# A minibinder for an Enterobacteriaceae replication initiation protein

The binder covers a surface made of several loops and a helical stretch on its target, a replication initiation protein from Enterobacteriaceae. The loops present a tyrosine among aliphatic and polar side chains, while the helical part mixes leucines with charged residues.

Target sequence: MIIQDNNTIEIFKNQLPVKPYCSNNLENGLSIRNKNKALEMLYLQANQPAIQTCLLFDLDENNAFYKFEDVGLPVPTFITKSPESGRCHYGYMLKAGVCKTQHARLKPLKYAAAVEAGIARKLASDRGYAGLITKNPLHEHWSPYWSGADLYEL

Starting binder, 94 residues: NDDDDEDEEEKEDRAEFALMLLLQSGAPASKVRAFIKKNKMSKEQILDAAMFILIKRGKNDEADELIDIFEKNGLSVDEQLDLLLEFGLIKPDQ

This is the structural model for those sequences.
């Protein structure tokens, strides 16, 4: 883990679900663990079921760490990297979470999805990735990078 | 295991999240039916999961259409599953 901003990392930990889905091997499925155990796993649910606090992107191309610079996007709050391919997940932590409204209040969710689609297009990231499960940005396996950027507004 | 920290709304939300995972993967209809039955999921929870996946896929018009159908019609679980199949959120059993 690269420690550059302990406050942002603590915000990330506090915003996790109480019982996140997590896994050390996605082929074996997901389990539900308390937060402390999930934080030790390779993959976890970063966004609470009712509130989206991170925009997450799965970059399909090899060695994608610097792609945000190439396409003129802000630095992600965190980047995780597969050791074999250098394929990345990008995370943009939000200053204000987006409520996953239960029926009549979809405008913020649709706006967030439109922003995500625009970012995904610029990154050429996986358009089918809904950001439900991500590489754990606190697990050293992914060589995580925490930029120290301020939390983002949509 | 310290499950006592989680309130009932969080447990409901976790089941809804798990349904989102099933819909994202395009799970077989029988698996989704069993999950809905086991977790006693309401029509509202099923709609919330389905509309989330449709919106994240950029299918806003389809999400709005599904909401209109779910809100204006009395639907059995079987009819709800037929709609999920029609909207490409689950697949037929093999």
């Amino acid at each position: 883990m690269i420690i550059q901003d302990n406050n942002t990392i603590e915000i990330f930990k506090n915003q996790l679900p109480v019982k996140p889905y997590c896994s050390n091997n996605l082929e074996n499925g997901l389990s539900i663990r308390n937060k402390n155990k999930a934080l030790e796993m390779l993959y976890l649910q970063a966004n609470q079921p009712a509130i989206q606090t991170c925009l997450l992107f799965d970059l399909d191309e090899n060695n994608a760490f610097y792609k945000f610079e190439d396409v003129g996007l802000p630095v992600p709050t965190f980047i995780t990297k597969s050791p074999e391919s250098g394929r990345c997940h990008y995370g943009y932590m939000l200053k204000a979470g987006v409520c996953k409204t239960q029926h009549a209040r979809l405008k913020p969710l649709k706006y967030a999805a439109a922003v995500e689609a625009g970012i995904a297009r610029k990154l050429a990231s996986d358009r089918g990735y809904a950001g439900l499960i991500t590489k754990n940005p606190l697990h050293e396996h992914w060589s995580p990078y925490w930029s120290g950027a301020d939390l983002y507004e949509l | 295991n310290d499950d006592d920290d989680e309130d009932e709304e969080e447990k409901e939300d976790r089941a809804e999240f798990a349904l989102m995972l099933l819909l994202q993967s395009g799970a077989p209809a029988s698996k989704v039916r069993a999950f809905i039955k086991k977790n006693k999921m309401s029509k509202e929870q099923i709609l919330d999961a389905a509309m989330f996946i449709l919106i994240k896929r950029g299918k806003n018009d389809e999400a709005d259409e599904l909401i209109d159908i779910f809100e204006k019609n009395g639907l059995s679980v079987d009819e709800q599953l037929d709609l999920l199949l029609e909207f490409g959120l689950i697949k037929p059993d093999q």

All structures and binding outcomes here are computed, with no experimental measurement behind them. Each step makes substitutions in the baseline, the best binder so far, which stays the same unless a step is said to replace it.

## The rim and the N-terminal loop

Step 1. What happens when the binder's Asp48, in helix 3, changes to Ser?

Prediction: Affinity is about the same. Serine rests against the target's Gln102 just as aspartate does, suggesting that the negative charge contributes little here.

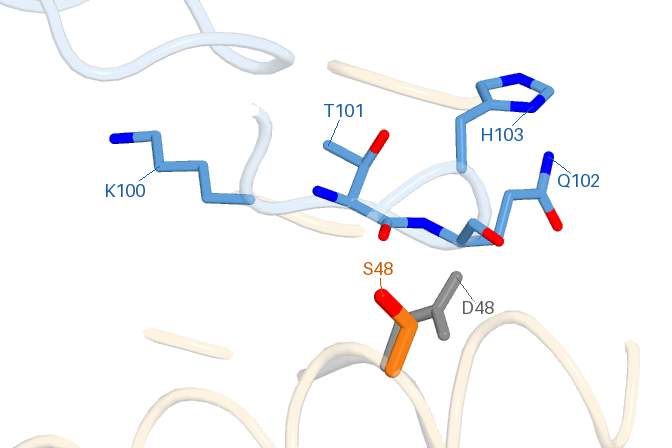
Asp48 to Ser near target Lys100, Thr101, Gln102 and His103, with the old side chain gray, the new one orange and target residues blue. The close-ups each come from a single predicted structure, whose polar contacts are dashed; the text follows the consensus of the predictions, so the two can differ.

Step 2. How does Glu6 to Trp, in the binder's N-terminal loop, affect binding?

Prediction: Computed binding holds steady. Glutamate only grazes the target's Lys19, and tryptophan finds no lasting partner. Elsewhere, hydrogen bonds to target Tyr21 and Ala130 appear and packing on Leu30 disappears, with no net benefit.

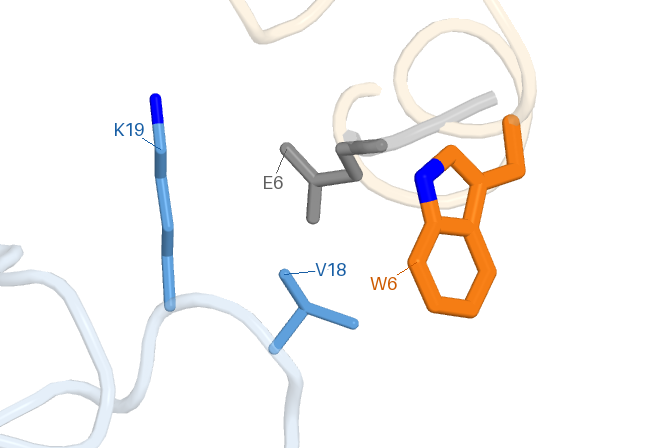
Glu6 to Trp, with target Val18 and Lys19.

## Across helices 1, 3 and 4

Step 3. What follows from Phe17 to Ser in binder helix 1, together with Lys56 to Arg in helix 3?

Prediction: The design ranks far worse, and no reliable binding arrangement emerges. In the baseline, Phe17 nestles among target Tyr21, Gln45, Pro49 and Leu132, while Lys56 hydrogen-bonds to Gln52 and forms a salt bridge with Glu116. Losing the ring is a plausible cause, but this step cannot separate the substitutions.

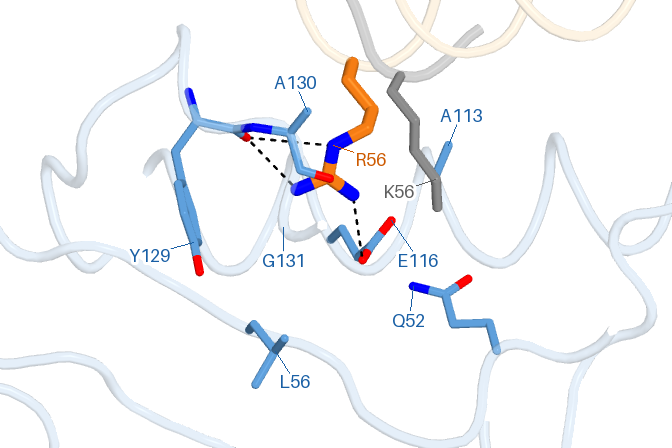
Lys56 to Arg, with target residues including Gln52, Ala113 and Glu116.

Step 4. What about Arg14 to Ile in binder helix 1, paired with Phe52 to Tyr in helix 3?

Prediction: Predicted affinity increases, and the pair enters the baseline. Isoleucine keeps arginine's packing on target Tyr21 and Ile32, and its backbone hydrogen-bonds to Tyr21. Tyrosine stays against target Lys100 and Leu109 but leaves Leu132. Binder Glu10 and Gln24 also pick up contacts with Lys19 and Ala130, respectively. Neither substitution can be credited alone.

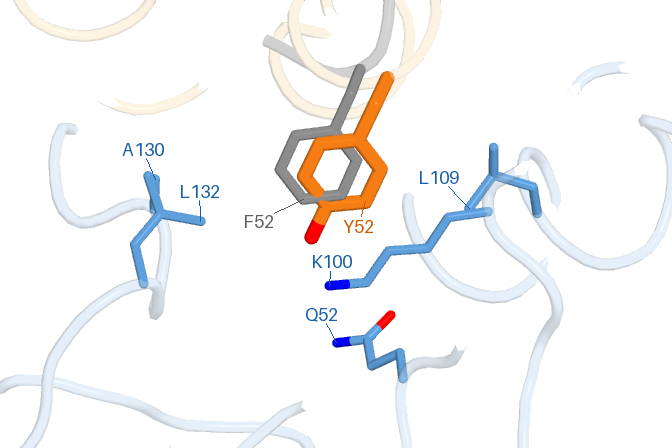
Phe52 to Tyr, with target Gln52, Lys100, Leu109, Ala130 and Leu132.

Step 5. How does the binder fare with Asn60 to Tyr, in helix 4?

Prediction: Computed binding goes down. Both side chains lie against the target's Lys110, and binder Ile67 gains contact with Leu106. The larger ring finds no new partner, but the contacts do not explain the decline.

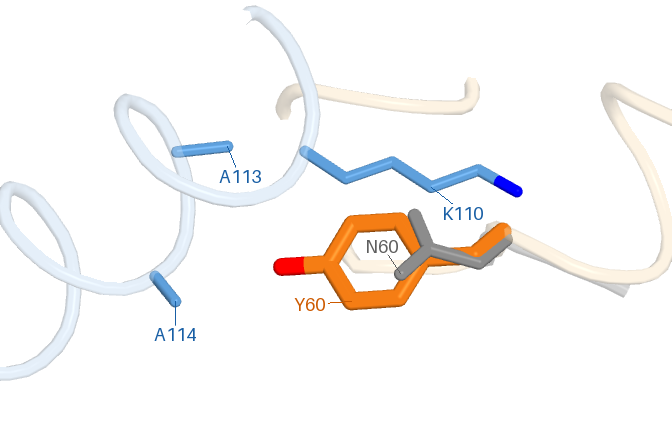
Asn60 to Tyr, with target Lys110, Ala113 and Ala114.

Step 6. What is the effect of Gln24 to Asn, in binder helix 1?

Prediction: The ranking is essentially unchanged. Glutamine hydrogen-bonds to the backbone of target Gly128 and touches Ala130 and Leu132. The shorter asparagine keeps only Leu132, while binder Lys56 gains packing on Glu116. The bond to Gly128 appears dispensable in this setting.

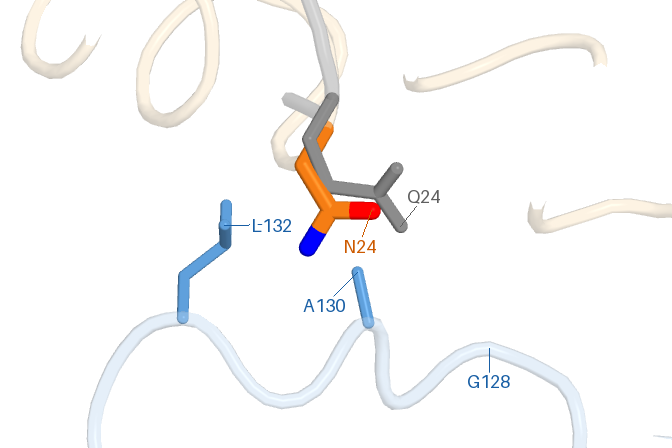
Gln24 to Asn, with target Gly128, Ala130 and Leu132.

Step 7. What does Phe17 to Ala, in binder helix 1, do on its own?

Prediction: Predicted affinity decreases sharply, and the binder can no longer be placed with confidence. A methyl group cannot span target Tyr21, Gln45, Pro49 and Leu132 as the ring does. Phe17 therefore looks like an anchor, and its loss could be enough to explain step 3.

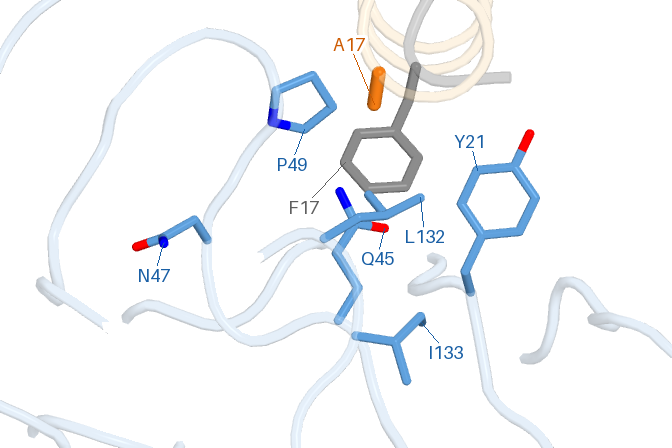
Phe17 to Ala, with target Tyr21, Gln45, Asn47, Pro49, Leu132 and Ile133.

Step 8. Where does Asp64 to Glu, in binder helix 4, leave the design?

Prediction: It ranks worse. The salt bridge to target Lys110 persists, and both Glu64 and binder Ile67 gain contact with Leu106. The longer side chain may be costlier to hold in place, though the contacts themselves show no penalty.

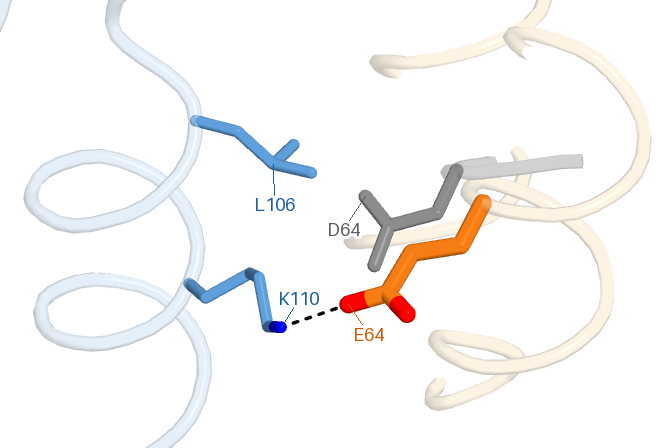
Asp64 to Glu, with target Leu106 and Lys110.

Step 9. What comes of Tyr52 to Met, in binder helix 3?

Prediction: The substitution is expected to reduce affinity. Methionine still meets target Lys100 and Leu109, but binder Lys56 loses its hydrogen bond to Gln52. New packing of binder Met20 on Leu132 and Ile67 on Leu106 does not compensate. A rigid ring may support this region better than a flexible chain.

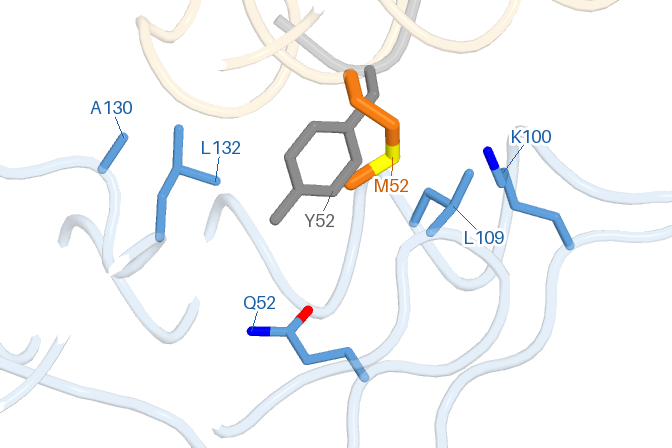
Tyr52 to Met, with target Gln52, Lys100, Leu109, Ala130 and Leu132.

## Near the target's Lys100 and Leu132

Step 10. How does binding respond to Met20 to Lys, in binder helix 1?

Prediction: Computed binding goes down. Methionine only brushes target Pro49, Lys100 and Leu132. Lysine packs on Leu132 but brings its positive charge close to Lys100. Repulsion may shift the helix, since binder Phe17 loses Pro49 and Gln24 loses Gly128 and Ala130.

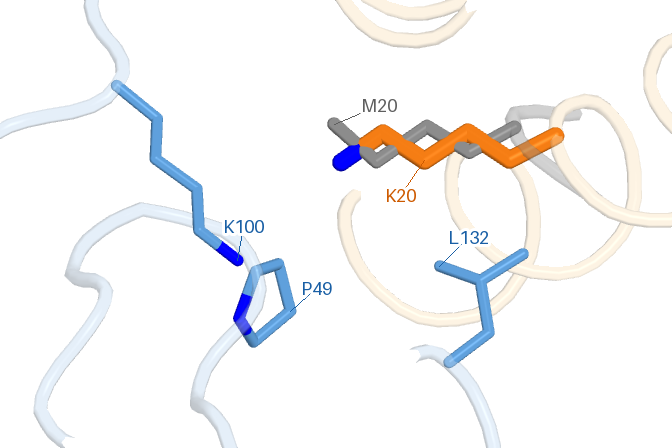
Met20 to Lys, with target Pro49, Lys100 and Leu132.

Step 11. What happens with Gln24 to His, in binder helix 1?

Prediction: This substitution is expected to enhance affinity, and it joins the baseline. Histidine keeps the hydrogen bond to the backbone of target Gly128 and the packing on Ala130 and Leu132. Its flat ring may fit more snugly than either amide, but the unchanged partners leave the reason open.

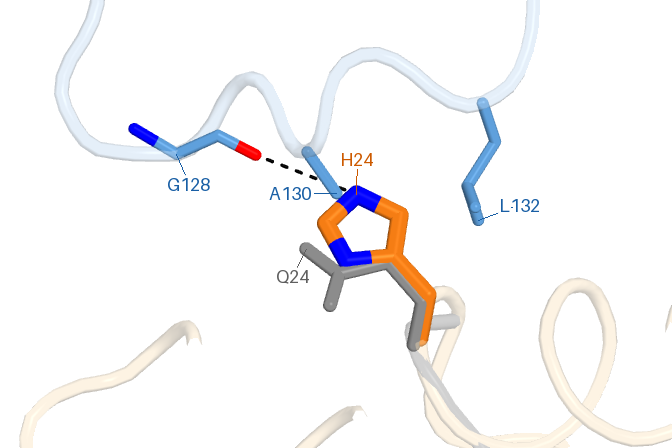
Gln24 to His, with target Gly128, Ala130 and Leu132.

Step 12. What results from Asp48 to Phe, in binder helix 3?

Prediction: Predicted affinity decreases steeply. Aspartate has no stable target contact in this baseline, whereas phenylalanine presses on Lys100 and Thr101. Binder Phe17 gains target Ile133, but Ile55 loses Leu106, suggesting that the added bulk displaces helix 3.

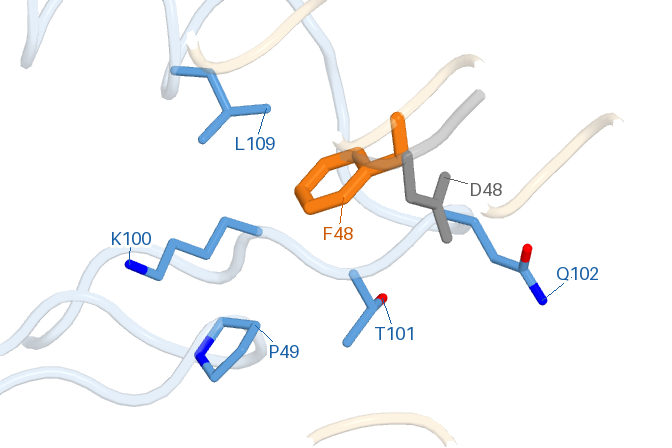
Asp48 to Phe, with target Pro49, Lys100, Thr101, Gln102 and Leu109.

Step 13. And Asp48 to Leu, at the same binder position?

Prediction: The design ranks worse, though less severely than with phenylalanine. Leucine reaches target Lys100, and again binder Phe17 gains Ile133 while Ile55 loses Leu106. Since serine is tolerated in step 1, the trouble is probably hydrophobic bulk more than lost charge.

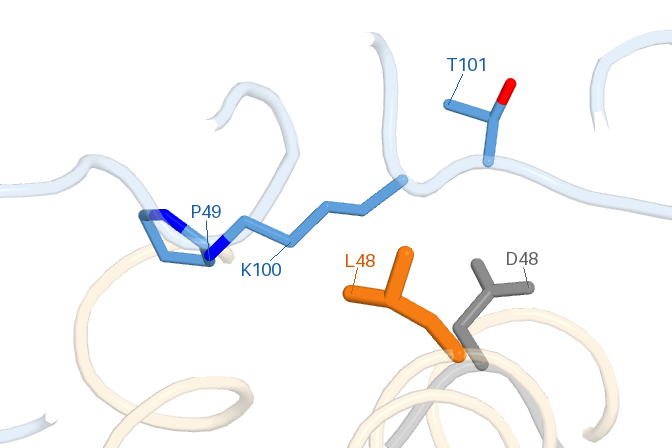
Asp48 to Leu, with target Pro49, Lys100 and Thr101.

## Around the target's Tyr21

Step 14. What does Ala18 to Lys, in binder helix 1, do?

Prediction: Computed binding stays level. Alanine makes only glancing contact with target Tyr21, and lysine packs against it. The long side chain is accommodated but brings no evident advantage.

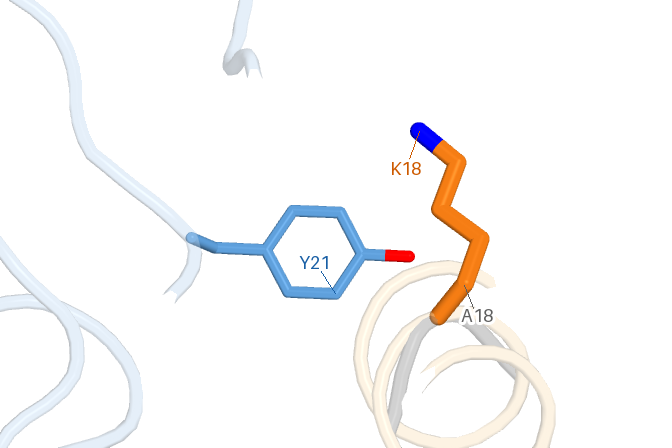
Ala18 to Lys, with target Tyr21.

Step 15. And Ala18 to Gly, at that same binder position?

Prediction: Computed binding goes up, and glycine is carried into the baseline. The backbone at position 18 now hydrogen-bonds to target Tyr21, while binder Leu21 gains packing on that ring and Ile14 reaches Lys19. Glycine usually destabilizes helices, but here it may permit a closer approach than alanine or lysine allows.

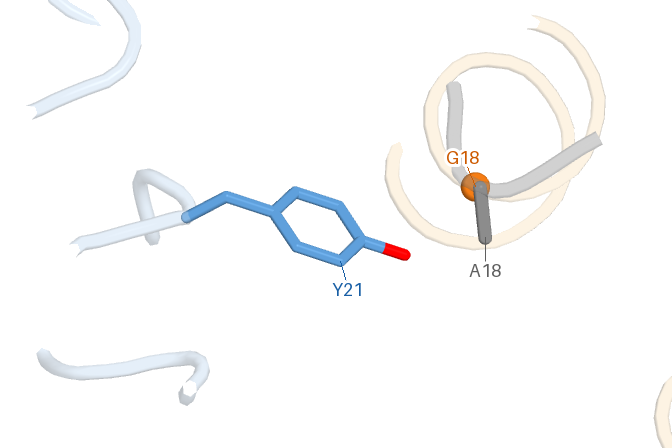
Ala18 to Gly, with target Tyr21.

Step 16. What follows from Ile14 to Asn in binder helix 1, combined with Ile67 to Val in helix 4?

Prediction: Predicted affinity decreases. Asparagine retains the backbone hydrogen bond to target Tyr21 and contact with Ile32, but loses packing on Lys19 and Tyr21. Valine touches target His103 instead of Leu106, and binder Glu10 picks up Lys19. Either loss of hydrophobic packing could be responsible.

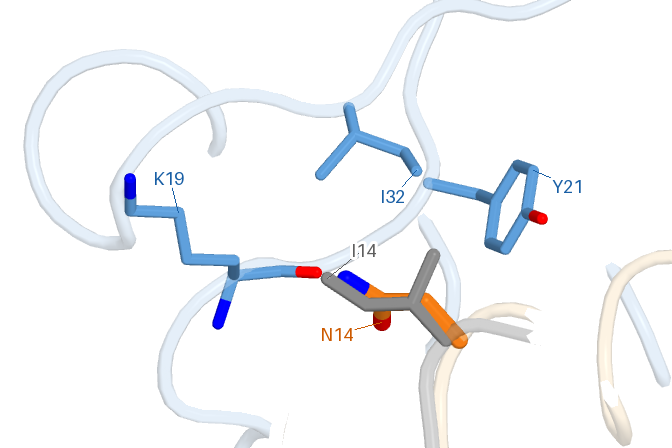
Ile14 to Asn, with target Lys19, Tyr21 and Ile32.

## The interface as a whole

The best design comes from step 15 and carries Arg14 to Ile, Ala18 to Gly, Gln24 to His and Phe52 to Tyr. It ranks far better than the start, with a confidently modelled interface.

Final binder: NDDDDEDEEEKEDIAEFGLMLLLHSGAPASKVRAFIKKNKMSKEQILDAAMYILIKRGKNDEADELIDIFEKNGLSVDEQLDLLLEFGLIKPDQ

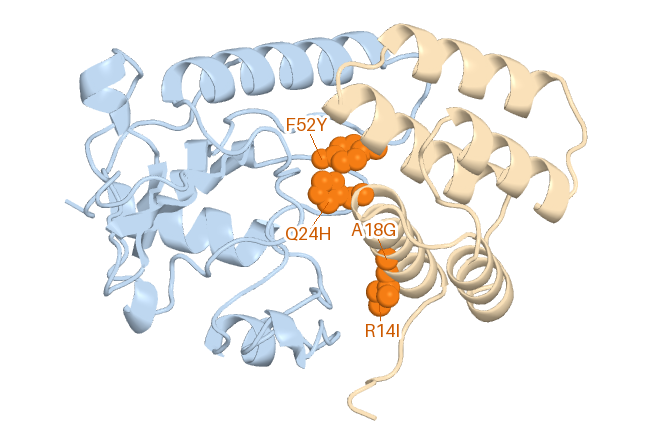
The final complex, with the target pale blue, the binder pale orange and side chains that differ from the start shown as orange spheres.

On binder helix 1, the predictions favor a large aromatic anchor, Phe17, among target Tyr21, Gln45, Pro49 and Leu132. Gly18 offers its backbone to Tyr21, flanked by hydrophobic Ile14 and Leu21, although Ile14 is never tested alone. His24 suits the loop carrying Gly128, Ala130 and Leu132.

On helices 3 and 4, the favored design sets aromatic Tyr52 against target Leu109, with nonpolar Met51, Ile55 and Ile67 around Leu106. Binder Lys56 pairs with target Glu116, and the short acid Asp64 with Lys110.

The predictions argue against shrinking Phe17, placing a positive charge at 20 near target Lys100, or replacing a small polar residue at 48 with a bulky hydrophobic one. They also disfavor Met at 52, Tyr at 60 and Glu at 64, even though each keeps its position's target partners.